# Substitutions in a minibinder modelled against a thiol-disulfide isomerase

The target was a thiol-disulfide isomerase from Bacteroidota, possibly a single domain of the protein.

Target sequence: MKLLSIFFLSFFLSGNTWVLDINQAESVAKENHKYILINFSGSDWCGPCIRTHKEIFEKEAFENYADKNLVLVRADFPRLKKNQLPTEQLKKNNELAVKYNPEGDFPLTVLTDEDGKVIKEWKGFPNCSSEDFVKQVTDAIR

Starting binder, 72 residues: LRETLEELRRAMRELRRQKARVRRAMAAGSSRRLRMMYETLQAPMVTVFELMVEVNYQRHQEALRNGGPPHQ

Structure prediction before any mutation:
Amino acid sequence: MKLLSIFFLSFFLSGNTWVLDINQAESVAKENHKYILINFSGSDWCGPCIRTHKEIFEKEAFENYADKNLVLVRADFPRLKKNQLPTEQLKKNNELAVKYNPEGDFPLTVLTDEDGKVIKEWKGFPNCSSEDFVKQVTDAIR
Amino acid sequence: LRETLEELRRAMRELRRQKARVRRAMAAGSSRRLRMMYETLQAPMVTVFELMVEVNYQRHQEALRNGGPPHQ
């Protein structure tokens, strides 16, 4: 129920929202003067992708920074049948990857401005702490 | 994996052929063909990317069979 969801949101807003549509993300970024972070992942087969989410994106340092400064975009490519995305979503993910991940890197994390212009890329696990990752983002934006 | 790499090579050859078609269309000087050129390249580029995903997945599966996944 909406009222119950609103009440519990104050205690369960520890995770960030990952947008699935780049056009929506650009609109939100322009309206709120945020940068865009795009992550290409294989959530049910890519160990370094899973590690990146656990050690960087799910840590408080990144979550707090991203809530104020980033629009987060997820482009997932699951391989298990039970995790299969809707055909339209996979088409969006493929089209996004043709633009930003033409070499097929997994994971790939891409920082863009609000117009989708690339500022910085991380190929593979960033091999740093969540705090250090945030510093790399802030340094690249400066 | 070998079969998927062969499919990837074939897909890359097809992409090269489509790029050549785009190049010839540009030489013909039609402004309407600019949008057609982008649409022409989307399908073969997506095919190449999907095969790259499959190669990455198969390499991951191969690593599991040969000694379990690396932690890195």
């Amino acid at each position: 129920m909406k009222l119950l969801s609103i009440f519990f949101l104050s205690f369960f807003l520890s995770g960030n929202t990952w947008v699935l549509d780049i056009n929506q993300a650009e609109s939100v970024a322009k309206e709120n003067h945020k940068y865009i972070l795009i992550n290409f992942s294989g959530s049910d087969w890519c160990g370094p992708c899973i590690r990146t989410h656990k050690e960087i994106f799910e840590k408080e340092a990144f979550e707090n920074y991203a809530d104020k400064n980033l629009v987060l975009v997820r482009a997932d490519f699951p391989r298990l049948k039970k995790n299969q995305l809707p055909t339209e979503q996979l088409k969006k993910n493929n089209e996004l990857a043709v633009k930003y991940n033409p070499e097929g890197d997994f994971p790939l994390t891409v920082l863009t401005d609000e117009d989708g212009k690339v500022i910085k890329e991380w190929k593979g696990f960033p091999n740093c702490s969540s705090e250090d990752f945030v510093k790399q983002v802030t340094d690249a934006i400066r | 994996l070998r079969e998927t790499l062969e499919e990837l090579r074939r897909a890359m050859r097809e992409l090269r052929r489509q790029k050549a078609r785009v190049r010839r269309a540009m030489a013909a000087g039609s402004s309407r063909r600019l949008r057609m050129m982008y649409e022409t390249l989307q399908a073969p580029m997506v095919t190449v990317f999907e095969l790259m995903v499959e190669v990455n997945y198969q390499r991951h599966q191969e690593a599991l069979r040969n000694g379990g996944p690396p932690h890195q």

The site comprised the target's loop residues Trp45, Phe77, Arg79 and the stretch from Asn101 to Phe106, together with the helical Asn94, Ala97 and Val98. The starting binder laid its second helix across this surface. Each step made substitutions in the baseline, the best binder up to that point. All structures and binding outcomes were computed, and no affinity measurement supported them.

## Glu50Asn, Asn56Trp and His71Lys

The first step changed glutamate 50 to asparagine, asparagine 56 to tryptophan and histidine 71 to lysine. Glu50 had hydrogen-bonded to the target's Asn94, and Asn56 had lain against its Trp45 while bonding to its Gly104 backbone. His71, in the binder's tail, had no stable partner.

Predicted affinity fell sharply relative to the baseline. The variant could not be placed reliably, perhaps because two hydrogen bonds were disturbed at once.

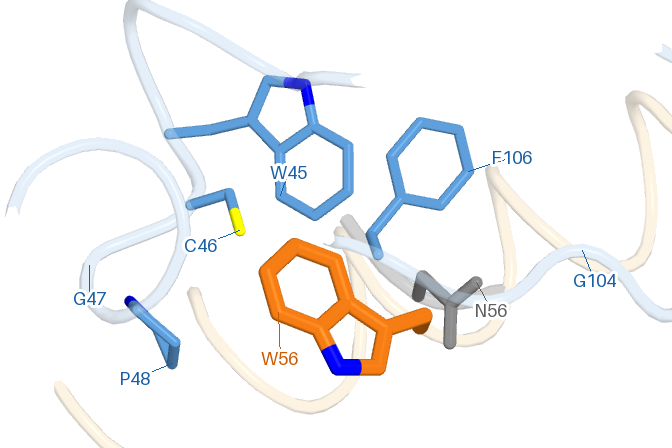
Asn56Trp overlaid on the baseline pose near target Trp45, Gly104 and Phe106, with the old side chain gray, the new one orange and target residues blue. Here and below, any dashes link polar atoms that lie close in one sampled model; only those that persist from model to model count as bonds in the text.

## Glu50Leu and Glu54Gln

This step changed glutamate 50 to leucine and glutamate 54 to glutamine. Both lay on the second helix, where Glu50 bonded to target Asn94 and Glu54 formed a salt bridge with target Arg79.

Judged against the baseline, the modelled hold was far looser, and no dependable complex emerged. Leucine has no hydrogen-bonding side chain and glutamine has no charge, so either could have contributed.

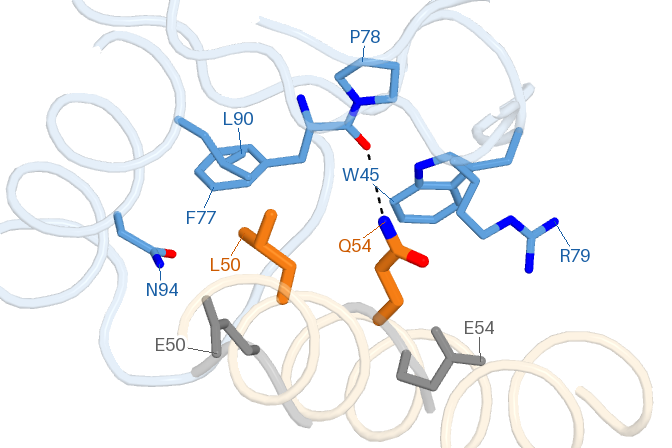
Glu50Leu and Glu54Gln near target Phe77, Arg79 and Asn94.

## Glu54Gln

The change of glutamate 54 to glutamine was then made alone, at the salt bridge to target Arg79.

Computed engagement of the target waned greatly, leaving the binder's position uncertain. Glutamine closely matches glutamate in size and shape, so the negative charge was probably what mattered.

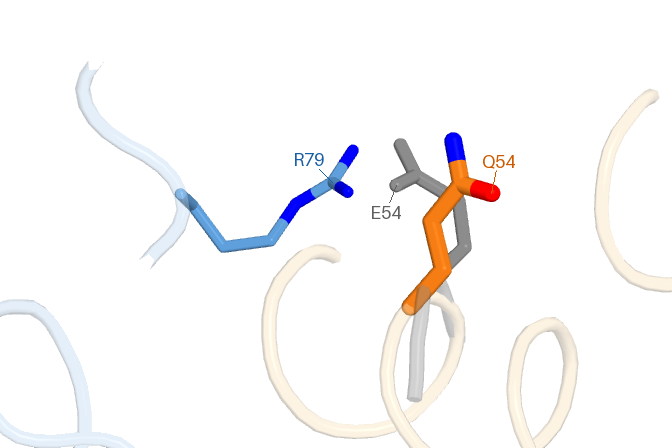
Glu54Gln overlaid on the baseline pose beside target Arg79.

## Glu50Gln and Glu54Asp

The partners of target Asn94 and Arg79 were next altered by changing glutamate 50 to glutamine and glutamate 54 to aspartate.

With this pair, predicted affinity held about steady, and the baseline was retained. Asp54 preserved the salt bridge. Gln50 rested against Asn94 and hydrogen-bonded to both it and Arg79, while binder Val53 gained contact with Arg79. In this combination, a shorter acid apparently sufficed at 54 and a neutral amide at 50.

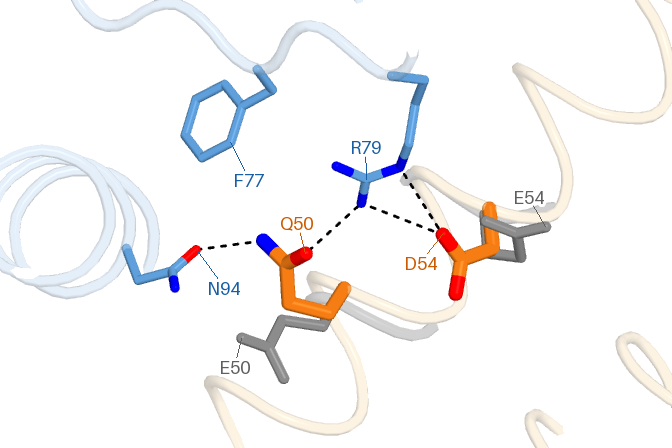
Glu50Gln and Glu54Asp with target Phe77, Arg79 and Asn94.

## Gln42Asn, Tyr57Met and Gln72Trp

This step changed glutamine 42 to asparagine, tyrosine 57 to methionine and glutamine 72 to tryptophan. Tyr57 had leaned on the target's Trp45 and Arg79. Gln42 only grazed its Val98, and the terminal Gln72 its Pro48 and Arg51.

The variant was expected to underperform the baseline by a wide margin and had no well-defined binding mode. Losing the aromatic ring at 57 was one plausible cause, although the three effects could not be separated.

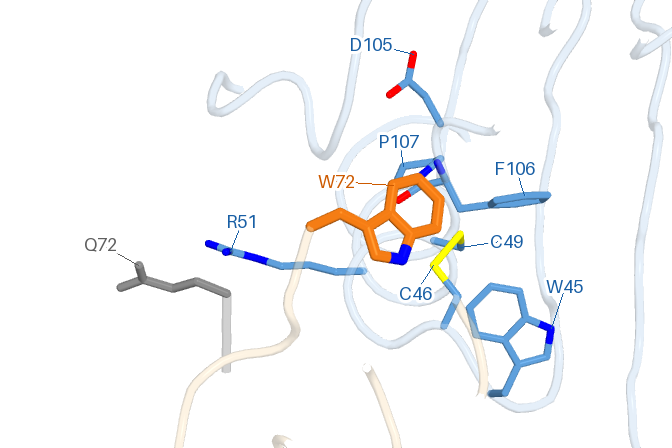
Gln72Trp overlaid on the baseline pose near target Trp45, Arg51 and Phe106.

## Val46Ser, Glu54Arg and Gln72Leu

The substitutions were valine 46 to serine, glutamate 54 to arginine and glutamine 72 to leucine. Val46 had rested on target Asn94, Glu54 had paired with target Arg79, and Gln72 had brushed target Pro48 and Arg51.

Predicted affinity dropped steeply, and the arrangement of the complex was unresolved. Arg54 would face a like charge and probably be repelled, while serine offered less nonpolar surface at 46.

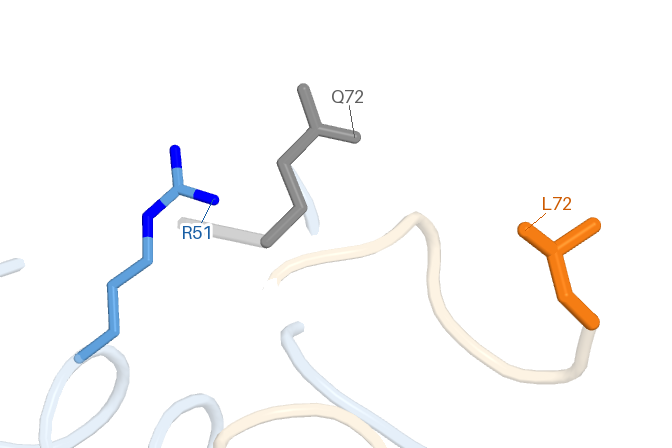
Gln72Leu overlaid on the baseline pose beside target Arg51.

## Pro44Lys and Met45Leu

Two neighbors on the second helix were changed, proline 44 to lysine and methionine 45 to leucine. Pro44 had no persistent target contact, whereas Met45 sat against target Val98.

The modelled hold was firmer, and this variant became the baseline. Leu45 kept the Val98 contact and Lys44 made none, so no new interaction explained the gain. Removing a proline may have regularized the helix, or leucine may have fitted better, but neither was tested alone.

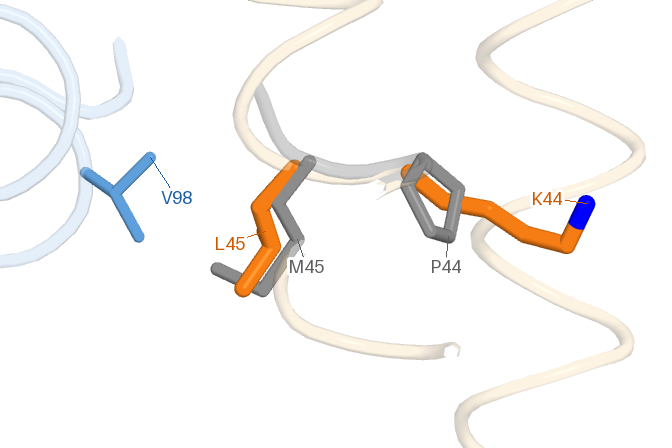
Met45Leu and Pro44Lys near target Val98.

## Val53Leu and Asn56Leu

This step changed valine 53 to leucine and asparagine 56 to leucine. Val53 had nestled against the target's Phe77 and Phe106, and Asn56 had met its Trp45 and Gly104 backbone.

Predicted engagement waned markedly, and no trustworthy placement was found. Leu53 may have crowded the two rings, and the Leu56 side chain could not supply a hydrogen bond.

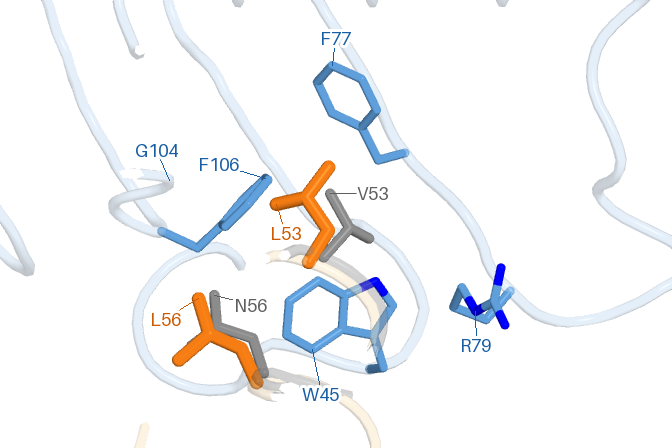
Val53Leu and Asn56Leu overlaid on the baseline pose among target Trp45, Phe77, Gly104 and Phe106.

## Met52Lys and Val53Gly

The next substitutions were methionine 52 to lysine and valine 53 to glycine. Met52 had covered target Glu103 and Gly104, and Val53 had contacted target Phe77 and Phe106.

Computed affinity fell heavily, with the binding geometry left in doubt. Glycine probably left a cavity and loosened the helix. Any attraction between Lys52 and target Glu103 was evidently not enough to offset the losses.

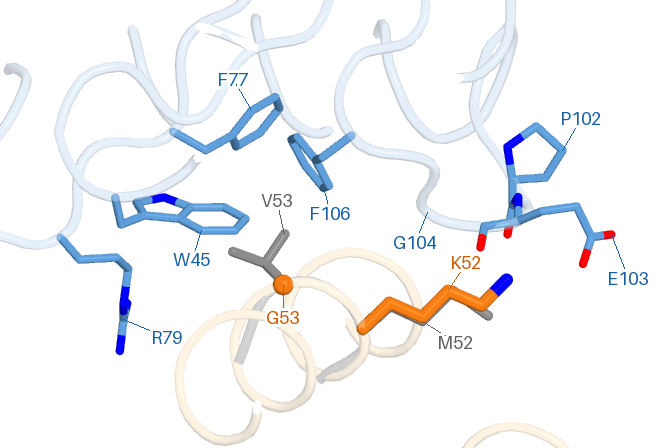
Met52Lys and Val53Gly overlaid on the baseline pose near target Phe77, Glu103, Gly104 and Phe106.

## Leu45Ile and Val53Ala

This step changed leucine 45 to isoleucine, opposite target Val98, and valine 53 to alanine, opposite target Phe77 and Phe106.

The variant was predicted to bind far less well than the baseline and lacked a credible docked structure. Variants with larger and smaller residues at 53 had now both fared poorly, suggesting a snug fit for valine, though each carried a second substitution.

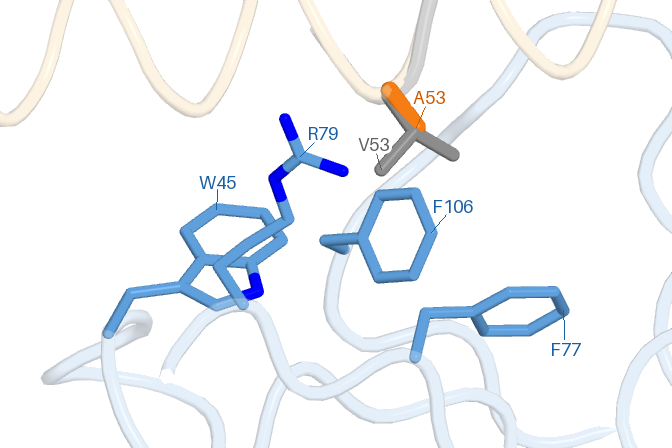
Val53Ala overlaid on the baseline pose near target Phe77 and Phe106.

## Glu50Asp, Tyr57Glu and Gln72Leu

The substitutions were glutamate 50 to aspartate, tyrosine 57 to glutamate and glutamine 72 to leucine. Glu50 had bonded to target Asn94 and Tyr57 had lain against target Trp45 and Arg79. Gln72 had no lasting contact in this baseline.

Predicted affinity declined greatly, and the binder could not be positioned with confidence. Aspartate may have been too short to reach Asn94, and Glu57, although complementary in charge to Arg79, lacked tyrosine's broad ring.

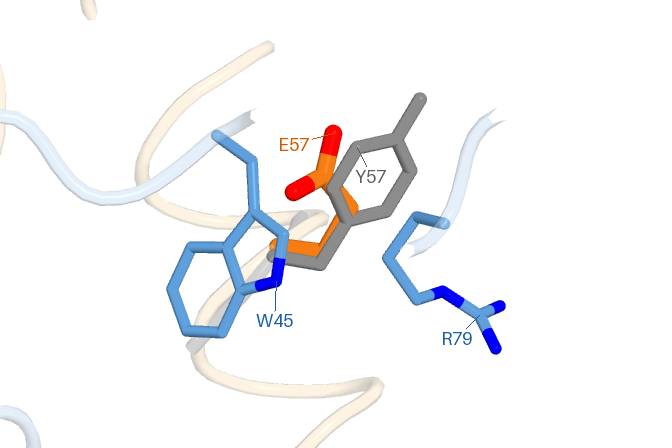
Tyr57Glu overlaid on the baseline pose with target Trp45 and Arg79.

## Glu50Met

A single substitution, glutamate 50 to methionine, replaced the hydrogen-bond partner of target Asn94.

The modelled hold was much looser, with no settled orientation on the target. Methionine has comparable reach but hydrogen-bonds poorly. Together with the earlier tolerance of glutamine, this suggested that position 50 needed a polar tip more than a negative charge.

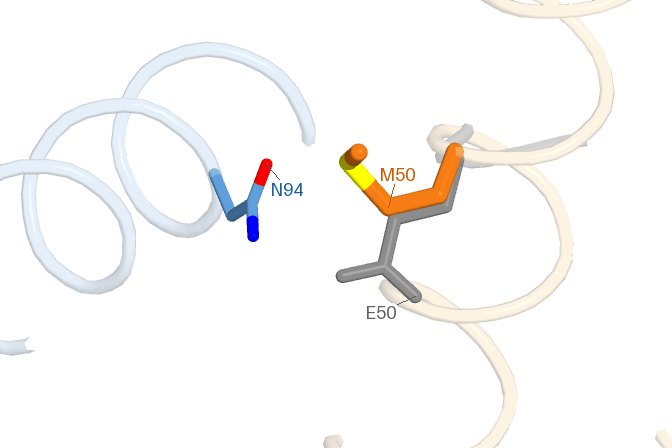
Glu50Met beside target Asn94.

## Glu50Lys, Asn56Gln and Gln72Glu

This step changed glutamate 50 to lysine, asparagine 56 to glutamine and glutamine 72 to glutamate. Glu50 had engaged the target's Asn94, and Asn56 its Trp45 and Gly104 backbone, while Gln72 was largely free.

Computed engagement waned severely, and the model yielded no reliable complex. Lys50 would bring positive charge near target Arg79, and the extra methylene of Gln56 may have displaced the amide from Gly104.

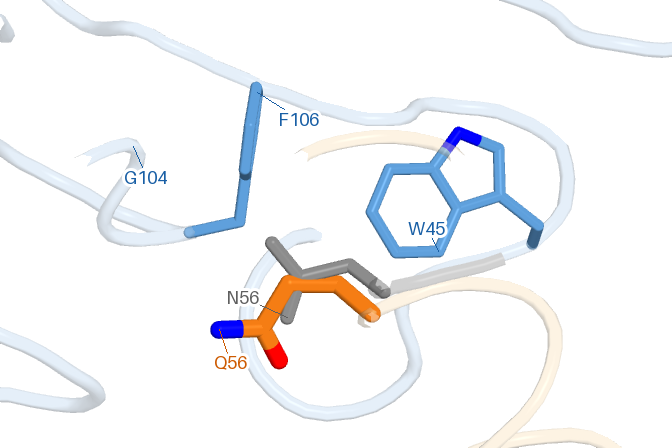
Asn56Gln with target Trp45, Gly104 and Phe106.

## Lys44Val and Glu50Arg

The substitutions were lysine 44 to valine, at a position with no regular target contact, and glutamate 50 to arginine, at the bond to target Asn94.

Predicted affinity fell a long way, and the mode of binding was indeterminate. Arginine can form hydrogen bonds, but its bulk and positive charge may have been unsuitable so near target Arg79. Valine also favors helices less than lysine does.

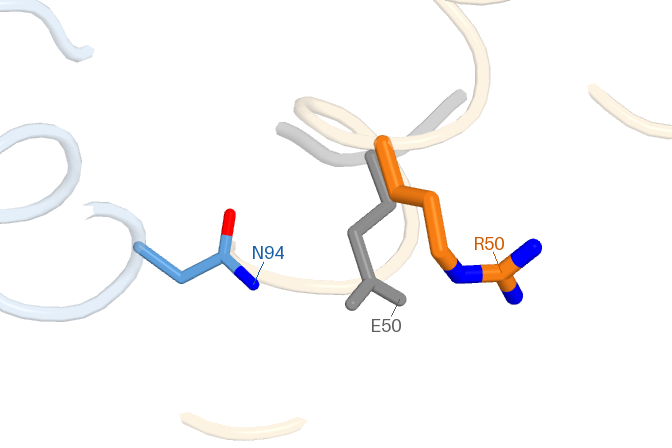
Glu50Arg beside target Asn94.

## His60Phe

This step changed histidine 60 to phenylalanine, late in the second helix. His60 had rested on target Trp45 and hydrogen-bonded to its backbone.

The variant was predicted to outbind the baseline and replaced it. Phe60 gave up the hydrogen bond but kept the Trp45 contact and also reached the target's Cys46 and Pro48. Wider coverage of this nonpolar patch apparently outweighed the lost bond.

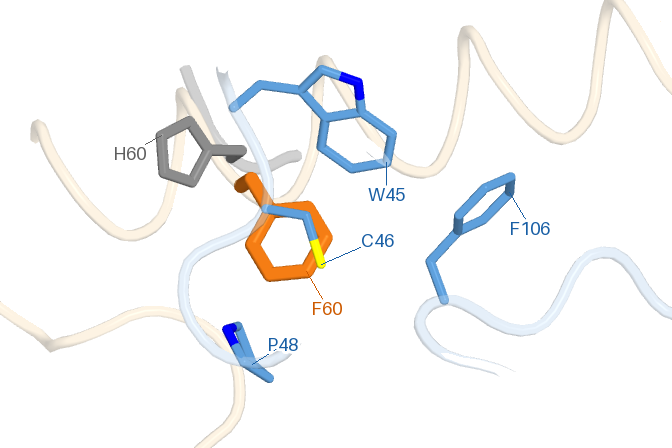
His60Phe with target Trp45, Cys46, Pro48 and Phe106.

## Phe49Met and His71Tyr

The substitutions were phenylalanine 49 to methionine and histidine 71 to tyrosine. Phe49 had been surrounded by the target's Phe77, Ala97, Asn101, Gly104 and Phe106, whereas His71 just skimmed its Pro48.

Predicted affinity fell drastically, and no convincing placement remained. A flexible methionine probably filled this pocket less well than a flat ring, although an effect of Tyr71 could not be excluded.

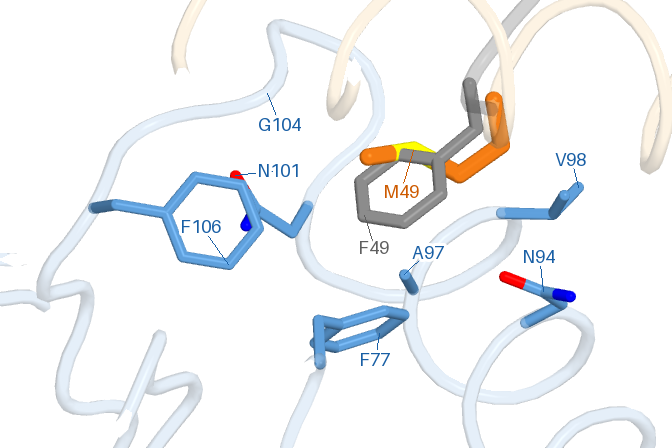
Phe49Met among target Phe77, Ala97, Asn101, Gly104 and Phe106.

## Gln42Asn

The change of glutamine 42 to asparagine was made alone, where the second helix lightly touched target Glu95 and Val98.

The modelled hold was far looser than the baseline's. Asn42 made the same marginal contacts, so these did not explain the loss, though asparagine's lower helix propensity may have contributed. This substitution could also have accounted for the earlier loss with Met57 and Trp72.

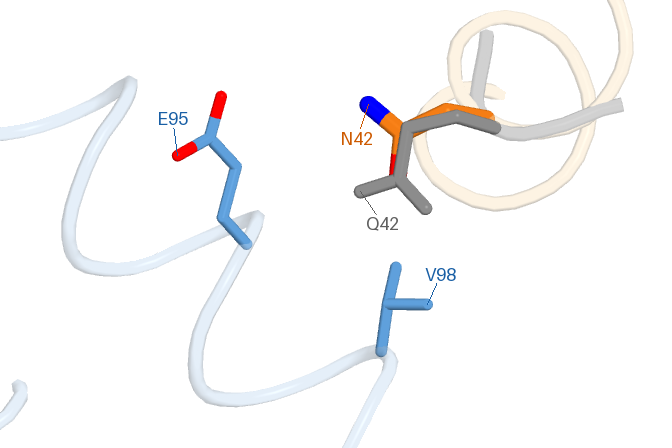
Gln42Asn with target Glu95 and Val98.

## Ala11Ile, Glu14Thr and Asn66Gln

This step changed alanine 11 to isoleucine and glutamate 14 to threonine on the first helix, and asparagine 66 to glutamine on the second. None had a steady partner on the target.

Predicted engagement intensified greatly, and the variant became the baseline. The new residues also stayed clear of the target, but binder Arg9 came to lie against target Glu103, gaining a salt bridge and a hydrogen bond to its backbone. Binder Phe49 and Met52 lost contact with target Gly104. The substitutions may have acted indirectly by repositioning the first helix, and none could be credited individually.

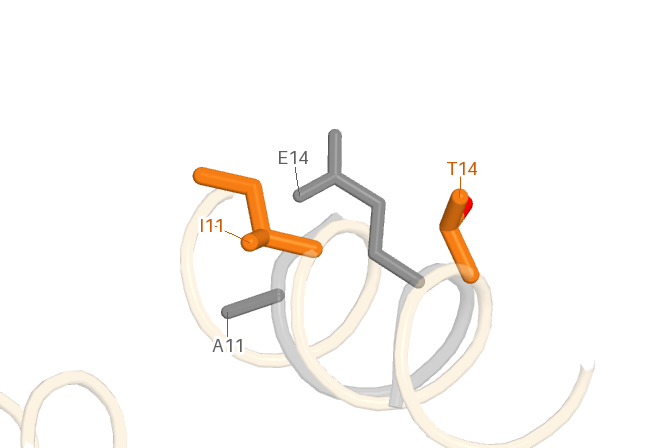
Ala11Ile and Glu14Thr, with the previous binder overlaid on the new pose and no target residue near enough to be drawn.

## The final design and the target's preferences

That last variant was the best overall, carrying Ile11, Thr14, Lys44, Leu45, Phe60 and Gln66. It was predicted to bind far better than the starting design, through a confidently modelled interface.

Final sequence: LRETLEELRRIMRTLRRQKARVRRAMAAGSSRRLRMMYETLQAKLVTVFELMVEVNYQRFQEALRQGGPPHQ

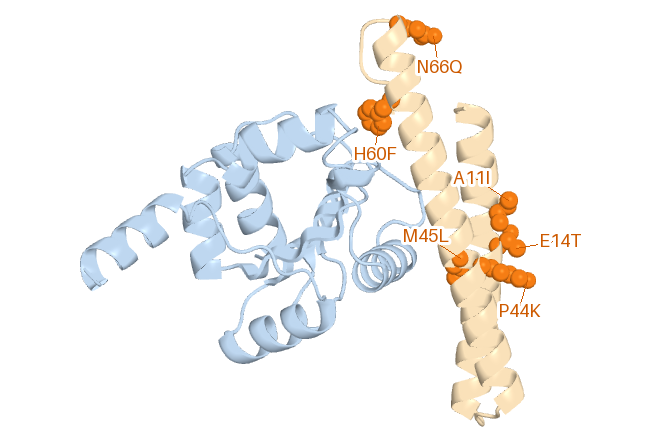
The whole final complex, with the target pale blue, the binder pale orange and side chains that differ from the start as orange spheres.

The predictions favored a nonpolar core on the binder's second helix: an aromatic ring at 49 and a valine-sized residue at 53 against target Phe77 and Phe106, flanked by Leu45, Val46 and Met52. Around target Trp45, they favored Tyr57, a phenylalanine at 60 and Asn56, whose short amide reached the target's Gly104 backbone. Of these, only the preference at 60 was isolated by a single substitution.

At the polar edge, the predictions favored an acid at 54 for target Arg79, and glutamate or glutamine at 50 for target Asn94. On the first helix, Arg9 and Arg13 paired with target Glu103, and Arg9 also with target Asp105, while Met12 and Arg16 covered target Pro102. These contacts appeared in the final model but were never tested by substitution.

The predictions argued against removing the charge at 54, placing methionine at 50 or shortening Gln42 to asparagine. Less directly, they disfavored short or positive residues at 50, resizing Val53, and replacing Phe49, Asn56 or Tyr57. They also favored attention to helical positions outside the interface, since the largest computed gain came from residues with no steady target contact.